# Shaping a nanobody against a bacterial four-helix bundle

A tryptophan, with its broad aromatic ring, is the landmark of this site on a bacterial four-helix bundle protein. The binder facing it is a 118-residue nanobody.

Target sequence: MELRGYKDLIVWQKSMDLVKFVYKITDQLPKQEQFVLTSQMLRAAISIPSNIAEGWSRNRKLEFIRFFEMAYASSSELETQLLICKDRYTKIDYNQALNLIVEIQKMLSKMIQNQKLNSNY

Starting nanobody: QVQLQESGGGLVQAGGSLRLSCAASAALDDLVLIGWYRQAPGKERAAAAAAFFFGGTYAADSVKGRFTISRDNAKNTVYLQMNSLKPEDTAVYYCAAIIFDGPREYYWGQGTQVTVSS

Predicted starting complex, target first:
């Protein structure tokens, strides 16, 4: 069986799990957040695995890296939104989502850094 | 275009170890992935282990914990360290890679035989 591309990436799999946990959080938010925290958090969460998949599908190395940078940026946006959400809705459990974000950020950061360090020596 | 040349196959007893090498004609950083497929007699080729451009790795469930992939960028070479070998690991092992800025297709080595005896 051949490797199927981005679906075999651990970072993609974990980012798909992160989306599930963000849905669990936003399902607990009141309707007044529907077009504020709910929509913003889901968009940022979905963007992470979407950018990883698009980066994998690119034919050029620099484009591949750029989409992984966009995934990292989306993870930072989501992390901020989760912290804002946590300050307002303190009874919801955020630990699984926040732990996954840190794990995903470490994977993406290592990947991006390795590709940028091949210079100046 | 990338050319891949395997080496290091051979006969080993169950429980033993073997290290395969794959020399690539392109820099490893120009590869989307490079790794090892294996084909046992009467079976289809299947991925055993691979290294990805971003530094992550893949290992099939049947080899997790026993096979480790590593690389030497200066020599454009990847290694497959195979430990705790079993007769079921007997196969032709092919180096395979996908290159950036080319067709999204596998390039294949010629294969090296690994035989694990009881």
């Amino acid at each position: 069986m051949e490797l199927r591309g981005y679906k075999d990436l651990i970072v993609w799999q974990k980012s798909m799990d992160l989306v599930k946990f963000v849905y669990k959080i936003t399902d607990q938010l009141p309707k007044q957040e529907q077009f504020v925290l709910t929509s913003q958090m889901l968009r940022a969460a979905i963007s992470i695995p979407s950018n990883i998949a698009e980066g994998w599908s690119r034919n050029r190395k620099l484009e591949f890296i750029r989409f992984f940078e966009m995934a990292y940026a989306s993870s930072s946006e989501l992390e901020t939104q989760l912290l804002i959400c946590k300050d307002r809705y303190t009874k919801i459990d955020y630990n699984q989502a926040l732990n996954l974000i840190v794990e995903i950020q470490k994977m993406l950061s290592k990947m991006i850094q390795n590709q940028k360090l091949n210079s100046n020596y | 275009q990338v050319q891949l040349q395997e080496s290091g196959g051979g006969l080993v007893q169950a429980g033993g170890s073997l290290r395969l090498s794959c020399a690539a004609s392109a820099a490893l950083d120009d590869l989307v992935l490079i790794g090892w497929y294996r084909q046992a007699p009467g079976k289809e080729r299947a991925a055993a282990a691979a290294a990805f451009f971003f530094g992550g790795t893949y290992a099939a469930d049947s080899v997790k914990g026993r096979f480790t992939i590593s690389r030497d960028n200066a020599k454009n070479t990847v290694y497959l360290q195979m430990n705790s070998l079993k007769p079921e690991d007997t196969a032709v092992y092919y180096c395979a890679a996908i290159i950036f800025d080319g067709p999204r297709e596998y390039y294949w080595g010629q294969g090296t035989q690994v035989t694990v005896s009881s």

All structures and binding outcomes here come from prediction, and none from laboratory measurement. Numbering runs sequentially along each chain rather than by an antibody scheme.

The tryptophan is target W56. At the start, binder V32 and L33 in CDR1 and F52 and F54 in CDR2 lie against it. CDR3 reaches the target's stretch from R58 to K61, while the framework meets the target's N-terminus. Each variant is built on, and compared with, the best design so far, called the incumbent.

## F52H

Is the predicted effect of F52H on affinity enhancing, neutral or detrimental? Detrimental.

Binder F52, in CDR2, rests against target L3, L9 and W56. With histidine there, no reliable pose emerges, so its contacts are unknown. A smaller, more polar ring probably suits this oily patch less well. The starting design remains the incumbent.

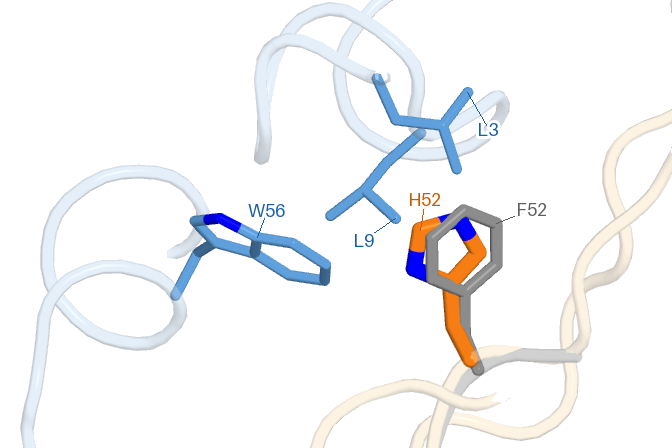
F52H laid onto the earlier pose, with the old side chain gray, the new one orange, and target L3, L9 and W56 blue. Each close-up shows one of several predicted models, with close polar atoms joined by dashes; the description keeps to bonds found in a majority of the models.

## D29F/F52D/F54L

Would D29F/F52D/F54L be worth keeping? No, predicted binding declines.

Binder D29 hydrogen-bonds to target K61 and N118, while F52 and F54 both cover target L9 and W56. The variant cannot be placed with confidence. Putting a charge among nonpolar side chains at position 52 is a plausible cost, but the three replacements cannot be judged separately.

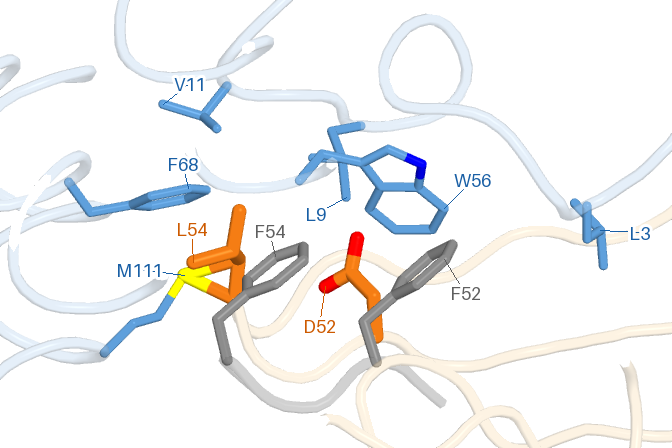
F54L and F52D near target L3, L9, W56 and M111.

## V32K

Could you say whether V32K is a favourable change? Yes, it is predicted to favour binding.

Binder V32 touches only target W56. Lysine keeps that contact, reaches F64 and hydrogen-bonds to the W56 backbone. Its long hydrocarbon stem can lie along aromatic rings while its amine finds a carbonyl, which likely explains the gain. Meanwhile, binder R104 shifts a hydrogen bond from the backbone of target R58 to that of S57. This variant becomes the incumbent.

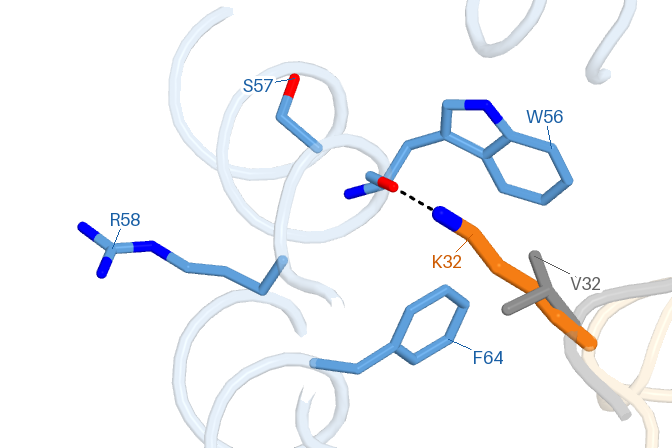
V32K beside target W56, S57, R58 and F64.

## K32W/F52L/F53W/F54I

Is modelled binding preserved, improved or reduced after K32W/F52L/F53W/F54I? Greatly reduced.

No dependable pose is found. The variant removes the binder's new lysine and all three CDR2 phenylalanines, which together cover target L9, W56, F64, F68 and M111. Every incoming residue is hydrophobic, suggesting that oiliness without the matching shape is not enough. The incumbent stands.

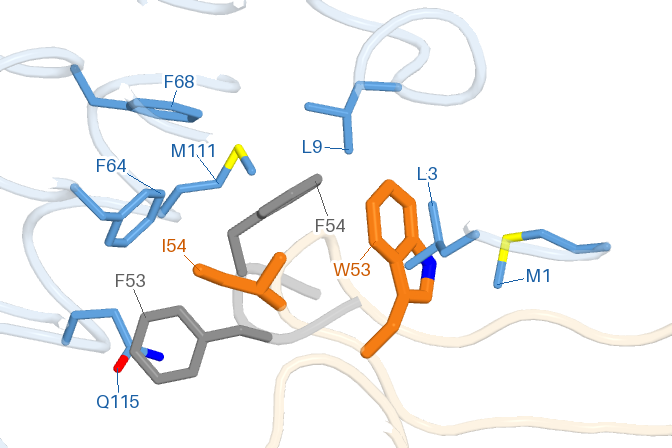
F54I and F53W near target L9, F64, F68, M111 and Q115.

## F54D

Would you expect F54D to make a stronger or weaker binder? The prediction is weaker.

Binder F54 nestles against target L9, F64, F68 and M111. Aspartate retains only M111 of these, adding contact with N114 and a hydrogen bond to it through the binder's backbone. Neighbouring F53 also loses target K61. In this pose, the new contacts apparently fail to repay the lost aromatic packing, and the variant is set aside.

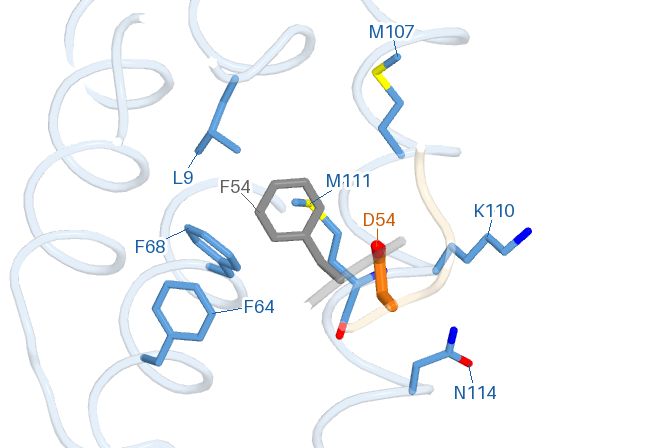
F54D among target L9, F64, F68, M111 and N114.

## F53Y/F54D/F100L/R104N

How would you classify the predicted effect of F53Y/F54D/F100L/R104N on affinity? Strongly enhancing.

In CDR2, Y53 keeps target F64 and Q115, trades K61 for F68 and M111, and hydrogen-bonds to Q115 and the M111 backbone. D54 now sits against target L9, I10, V11, M107 and M111, bonding to the backbone of I10 and V11. These two begin a helix, where free amide groups typically welcome a carboxylate.

In CDR3, L100 keeps target F64 and exchanges K61 for Q115. N104 gives up S57 and N59 for hydrogen bonds to R4 and the W56 backbone.

F54D alone was a setback, so its value seems to depend on its companions, perhaps because Y53 takes over the packing on F68. All four replacements enter the incumbent and share the credit.

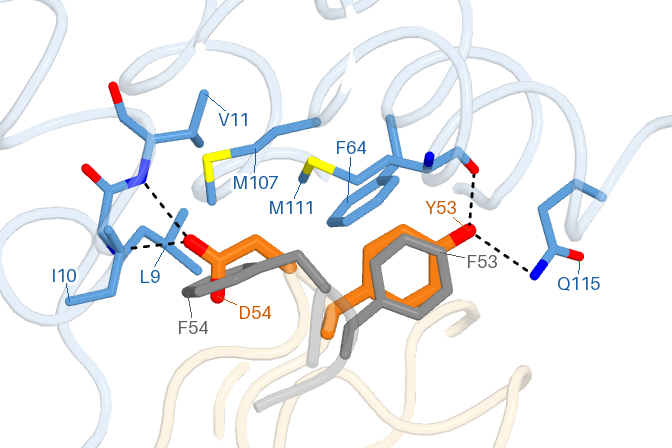
F54D and F53Y near target I10, V11, F64, M111 and Q115, with the old binder laid onto the new pose.

## Y53W/I98D/D101R

If Y53W/I98D/D101R were adopted, would it be worth keeping? No, computed binding falls sharply.

Binder W53 touches target M107 and M111 but lacks the tyrosine's hydrogen bonds and its contacts with F64 and F68. In CDR3, D101 held target K61, whereas R101 only grazes N59, possibly repelled by this basic stretch. Binder D30 also loses its salt bridge to K61. Position 98 makes no steady contact either way, so contacts cannot explain its part.

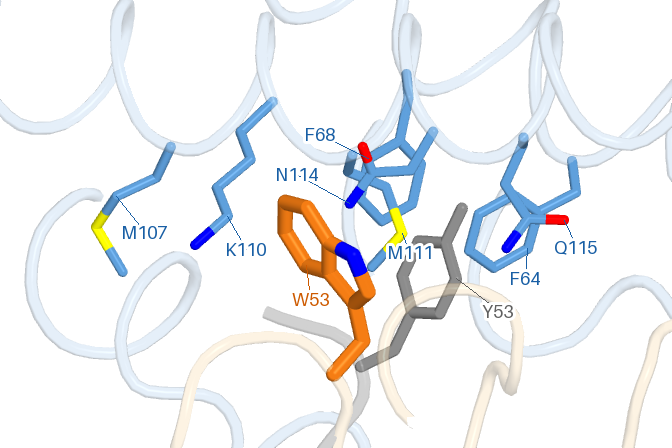
Y53W near target F64, F68, M107, M111 and Q115.

## D30N/D101S/G102R/Y106R

Might D30N/D101S/G102R/Y106R be a favourable change? No, it is predicted to be very unfavourable.

In the incumbent, binder D30 and D101 engage target K61, G102 pairs backbone to backbone with N59, and Y106 meets L3 and R4. The variant has no trustworthy pose. Removing two acids and adding two arginines probably sits badly with a positively charged surface, and it is dropped.

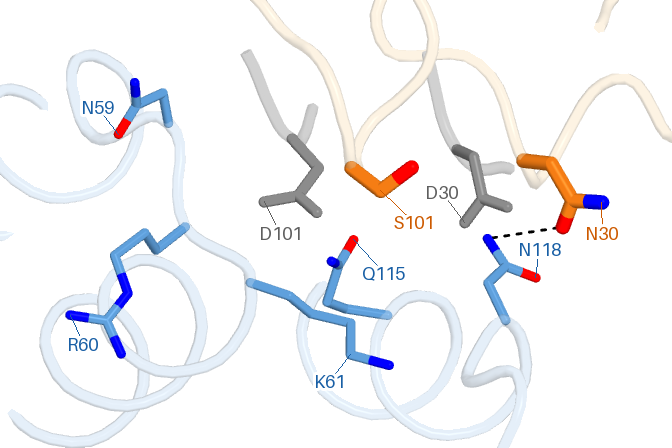
D101S and D30N near target N59, R60, K61 and Q115.

## D30Q

Does D30Q preserve, improve or reduce predicted binding? It reduces it.

The salt bridge from binder D30 to target K61 gives way to hydrogen bonds from glutamine to K61 and Q115. Binder D29 also gains one to target N118. Since only one residue changes, this is good evidence that the charge pair matters more here than added neutral bonds. D30 stays.

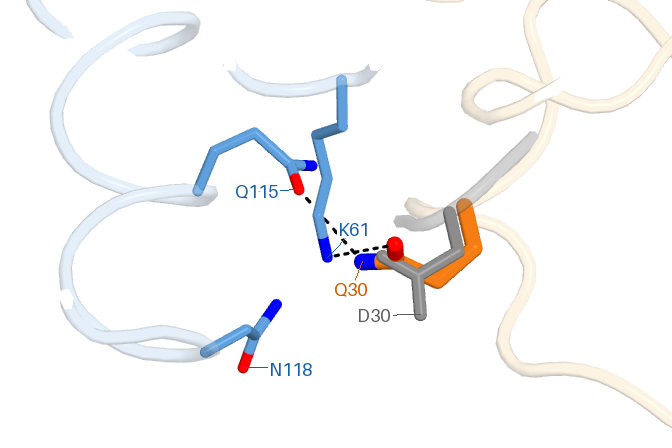
D30Q beside target K61, Q115 and N118.

## Y58P/D101E/N104R

Is Y58P/D101E/N104R expected to give a stronger or weaker binder? Stronger.

Binder Y58, in CDR2, lay on target L3. Proline touches D8 instead, while binder Y37 and A50 pick up packing on L3. E101 keeps the hydrogen bond to the target's K61 backbone and extends to R60, plausibly helped by its longer acidic side chain. The restored R104 loses the asparagine's bonds and merely brushes target S57 and N59. No single replacement can claim the gain, and the three join the incumbent together.

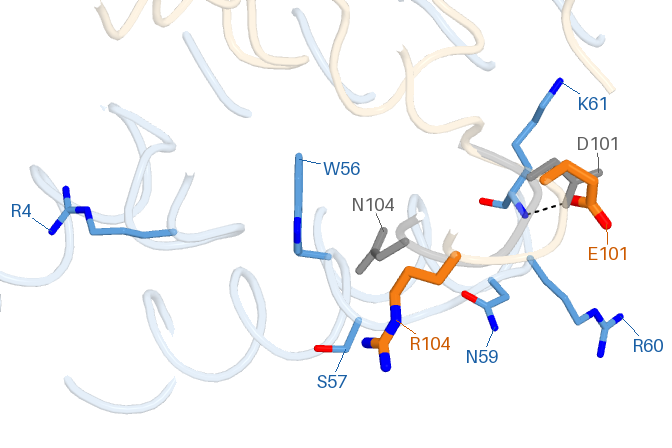
D101E and N104R near target R4, W56, N59, R60 and K61.

## L33A/P58M/E101S

Would you class L33A/P58M/E101S as enhancing, neutral or detrimental? Strongly detrimental, by prediction.

Binder L33 spans target L3 and W56, but alanine reaches only L3. M58 moves from target D8 to M1, and S101 scarcely meets the loop that glutamate held. Binder A47 also loses its backbone pairing with M1. The interface seems to loosen in several places at once, and the incumbent is retained.

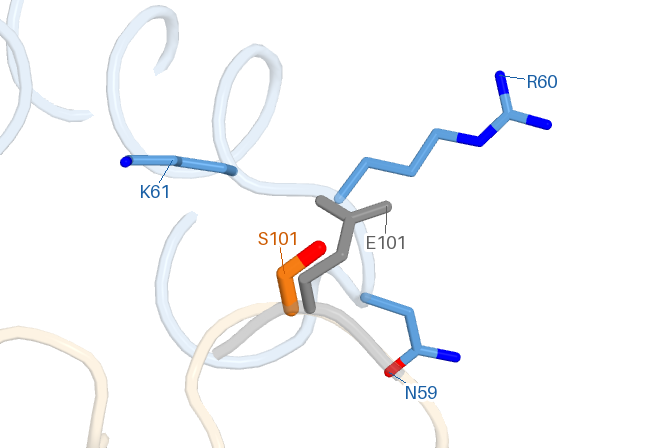
E101S beside target N59, R60 and K61.

## L33F/A50Y/D54L

Is L33F/A50Y/D54L worth adopting? No, predicted binding drops steeply.

The variant yields no convincing pose. Binder L33 and A50 both touch target L3, so two larger rings may crowd it. Leucine at 54 also cannot accept the hydrogen bonds that aspartate takes from the target's I10 and V11 backbone. Either problem could contribute.

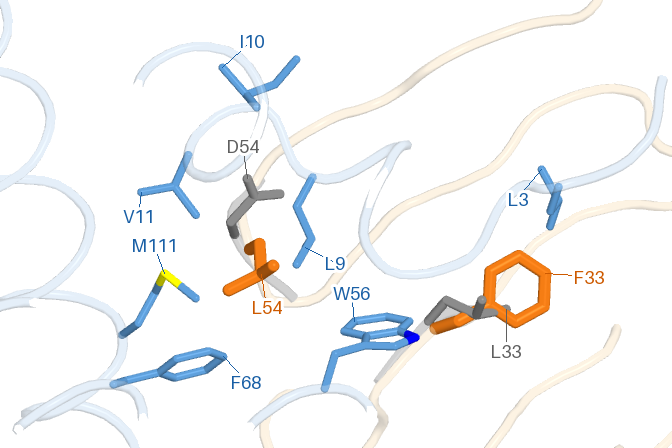
D54L and L33F laid onto the earlier pose, near target L3, I10, V11 and W56.

## Y53W/D54M/G102Q

Could you say whether Y53W/D54M/G102Q favours binding? No, it is modelled as highly unfavourable.

Here too the pose is uncertain. The binder gives up both the Y53 hydroxyl and the D54 carboxylate, the polar groups of its CDR2 anchor. Glutamine may also restrict the backbone shape that lets G102 pair with target N59. None of these replacements is kept.

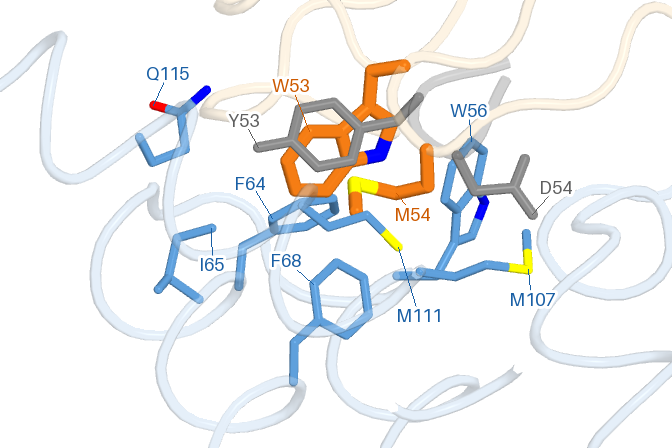
Y53W and D54M laid onto the earlier pose, near target F64, F68, M111 and Q115.

## L33F

With L33F alone, is computed binding preserved, improved or reduced? Reduced.

Binder F33 still touches target L3 but loses W56, despite being larger than leucine. Alanine lost the same contact, suggesting that this gap selects for leucine's branched shape rather than for bulk. L33 stays.

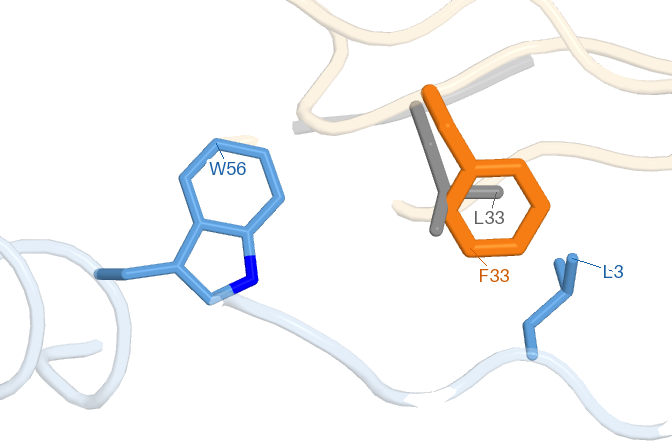
L33F with target L3 and W56.

## L33Y/D54G/P58R/L100I

Would you call the result of L33Y/D54G/P58R/L100I a stronger or weaker binder? Much weaker, in the prediction.

Binder Y33 likewise misses target W56. G54 abandons I10 and V11 and hardly reaches M111, while F52 loses target G5 and L9. R58 forms a salt bridge with target D8 but comes close to the like charge of R4. I100 keeps F64 and swaps Q115 for K61. The new salt bridge apparently cannot offset the losses, so the incumbent holds.

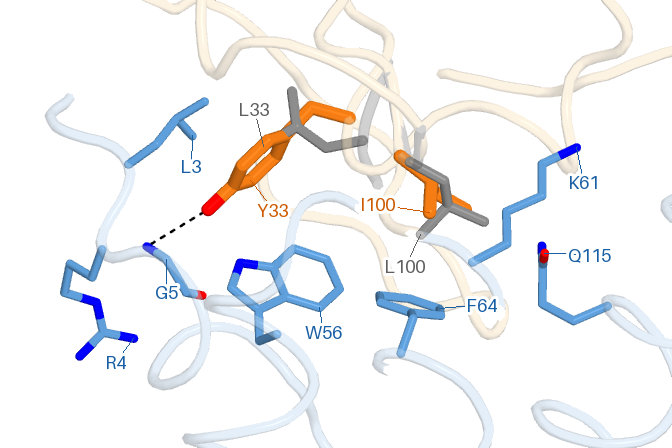
L100I and L33Y near target L3, W56, K61, F64 and Q115.

## D29L/L33W/P58L/Y106F

Is the expected effect of D29L/L33W/P58L/Y106F enhancing, neutral or detrimental? Severely detrimental.

In the incumbent, binder D29 meets target N114 and Q115, P58 touches D8, and Y106 only skims L3. The variant cannot be positioned reliably, so the cause is unclear. Tryptophan at 33 is one suspect, given how the other rings fare there. The variant is discarded.

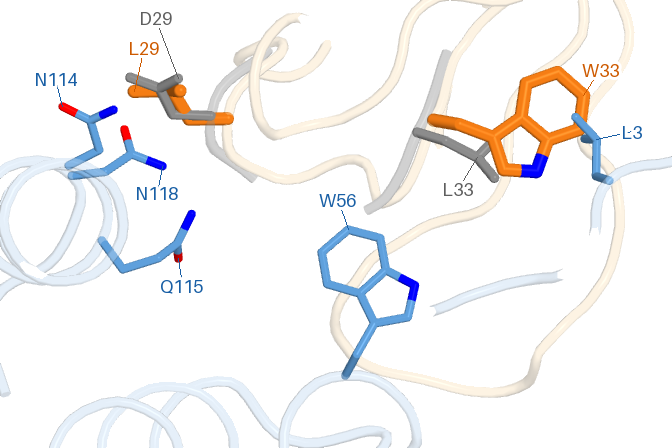
D29L and L33W near target L3, W56, N114 and Q115.

## The resulting design

The best design overall is the incumbent established by Y58P/D101E/N104R. It differs from the start by V32K/F53Y/F54D/Y58P/F100L/D101E, with position 104 back to arginine. Its modelled interface is confident, and it is predicted to bind far better than the starting nanobody.

Final sequence: QVQLQESGGGLVQAGGSLRLSCAASAALDDLKLIGWYRQAPGKERAAAAAAFYDGGTPAADSVKGRFTISRDNAKNTVYLQMNSLKPEDTAVYYCAAIILEGPREYYWGQGTQVTVSS

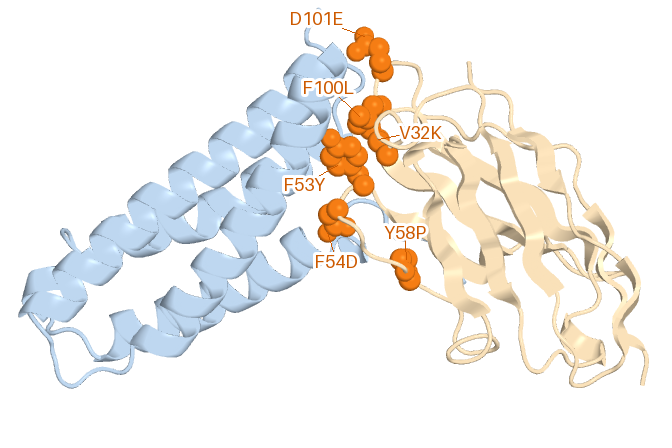
The whole final complex, with the target pale blue, the binder pale orange, and side chains that differ from the start as orange spheres.

## What this target wants

Around target W56, the predictions favour a close-fitting trio on the binder: lysine at 32 to combine packing with backbone hydrogen bonds, leucine at 33 to span L3 and W56, and phenylalanine at 52 to cover L3, L9 and W56. Single replacements support each choice.

Against the helices, they favour binder Y53 on target F64, F68, M111 and Q115, D54 at the I10 and V11 backbone, and L100 on F64. These are supported as a group, since aspartate at 54 is unfavourable when introduced alone.

Near target R60 and K61, they favour acids on the binder, most clearly D30 and, with less direct evidence, E101. Beside these, G102 pairs with the N59 backbone, while small residues at binder 47, 50 and 58 accompany a close fit to the target's N-terminal stretch.

The predictions argue against a neutral residue at binder position 30, aromatic rings at 33 and polar replacements at 52. More tentatively, because these appear only in combinations, they also disfavour tryptophan at 53, losing the established aspartate at 54, and new positive charge at 101 or 102.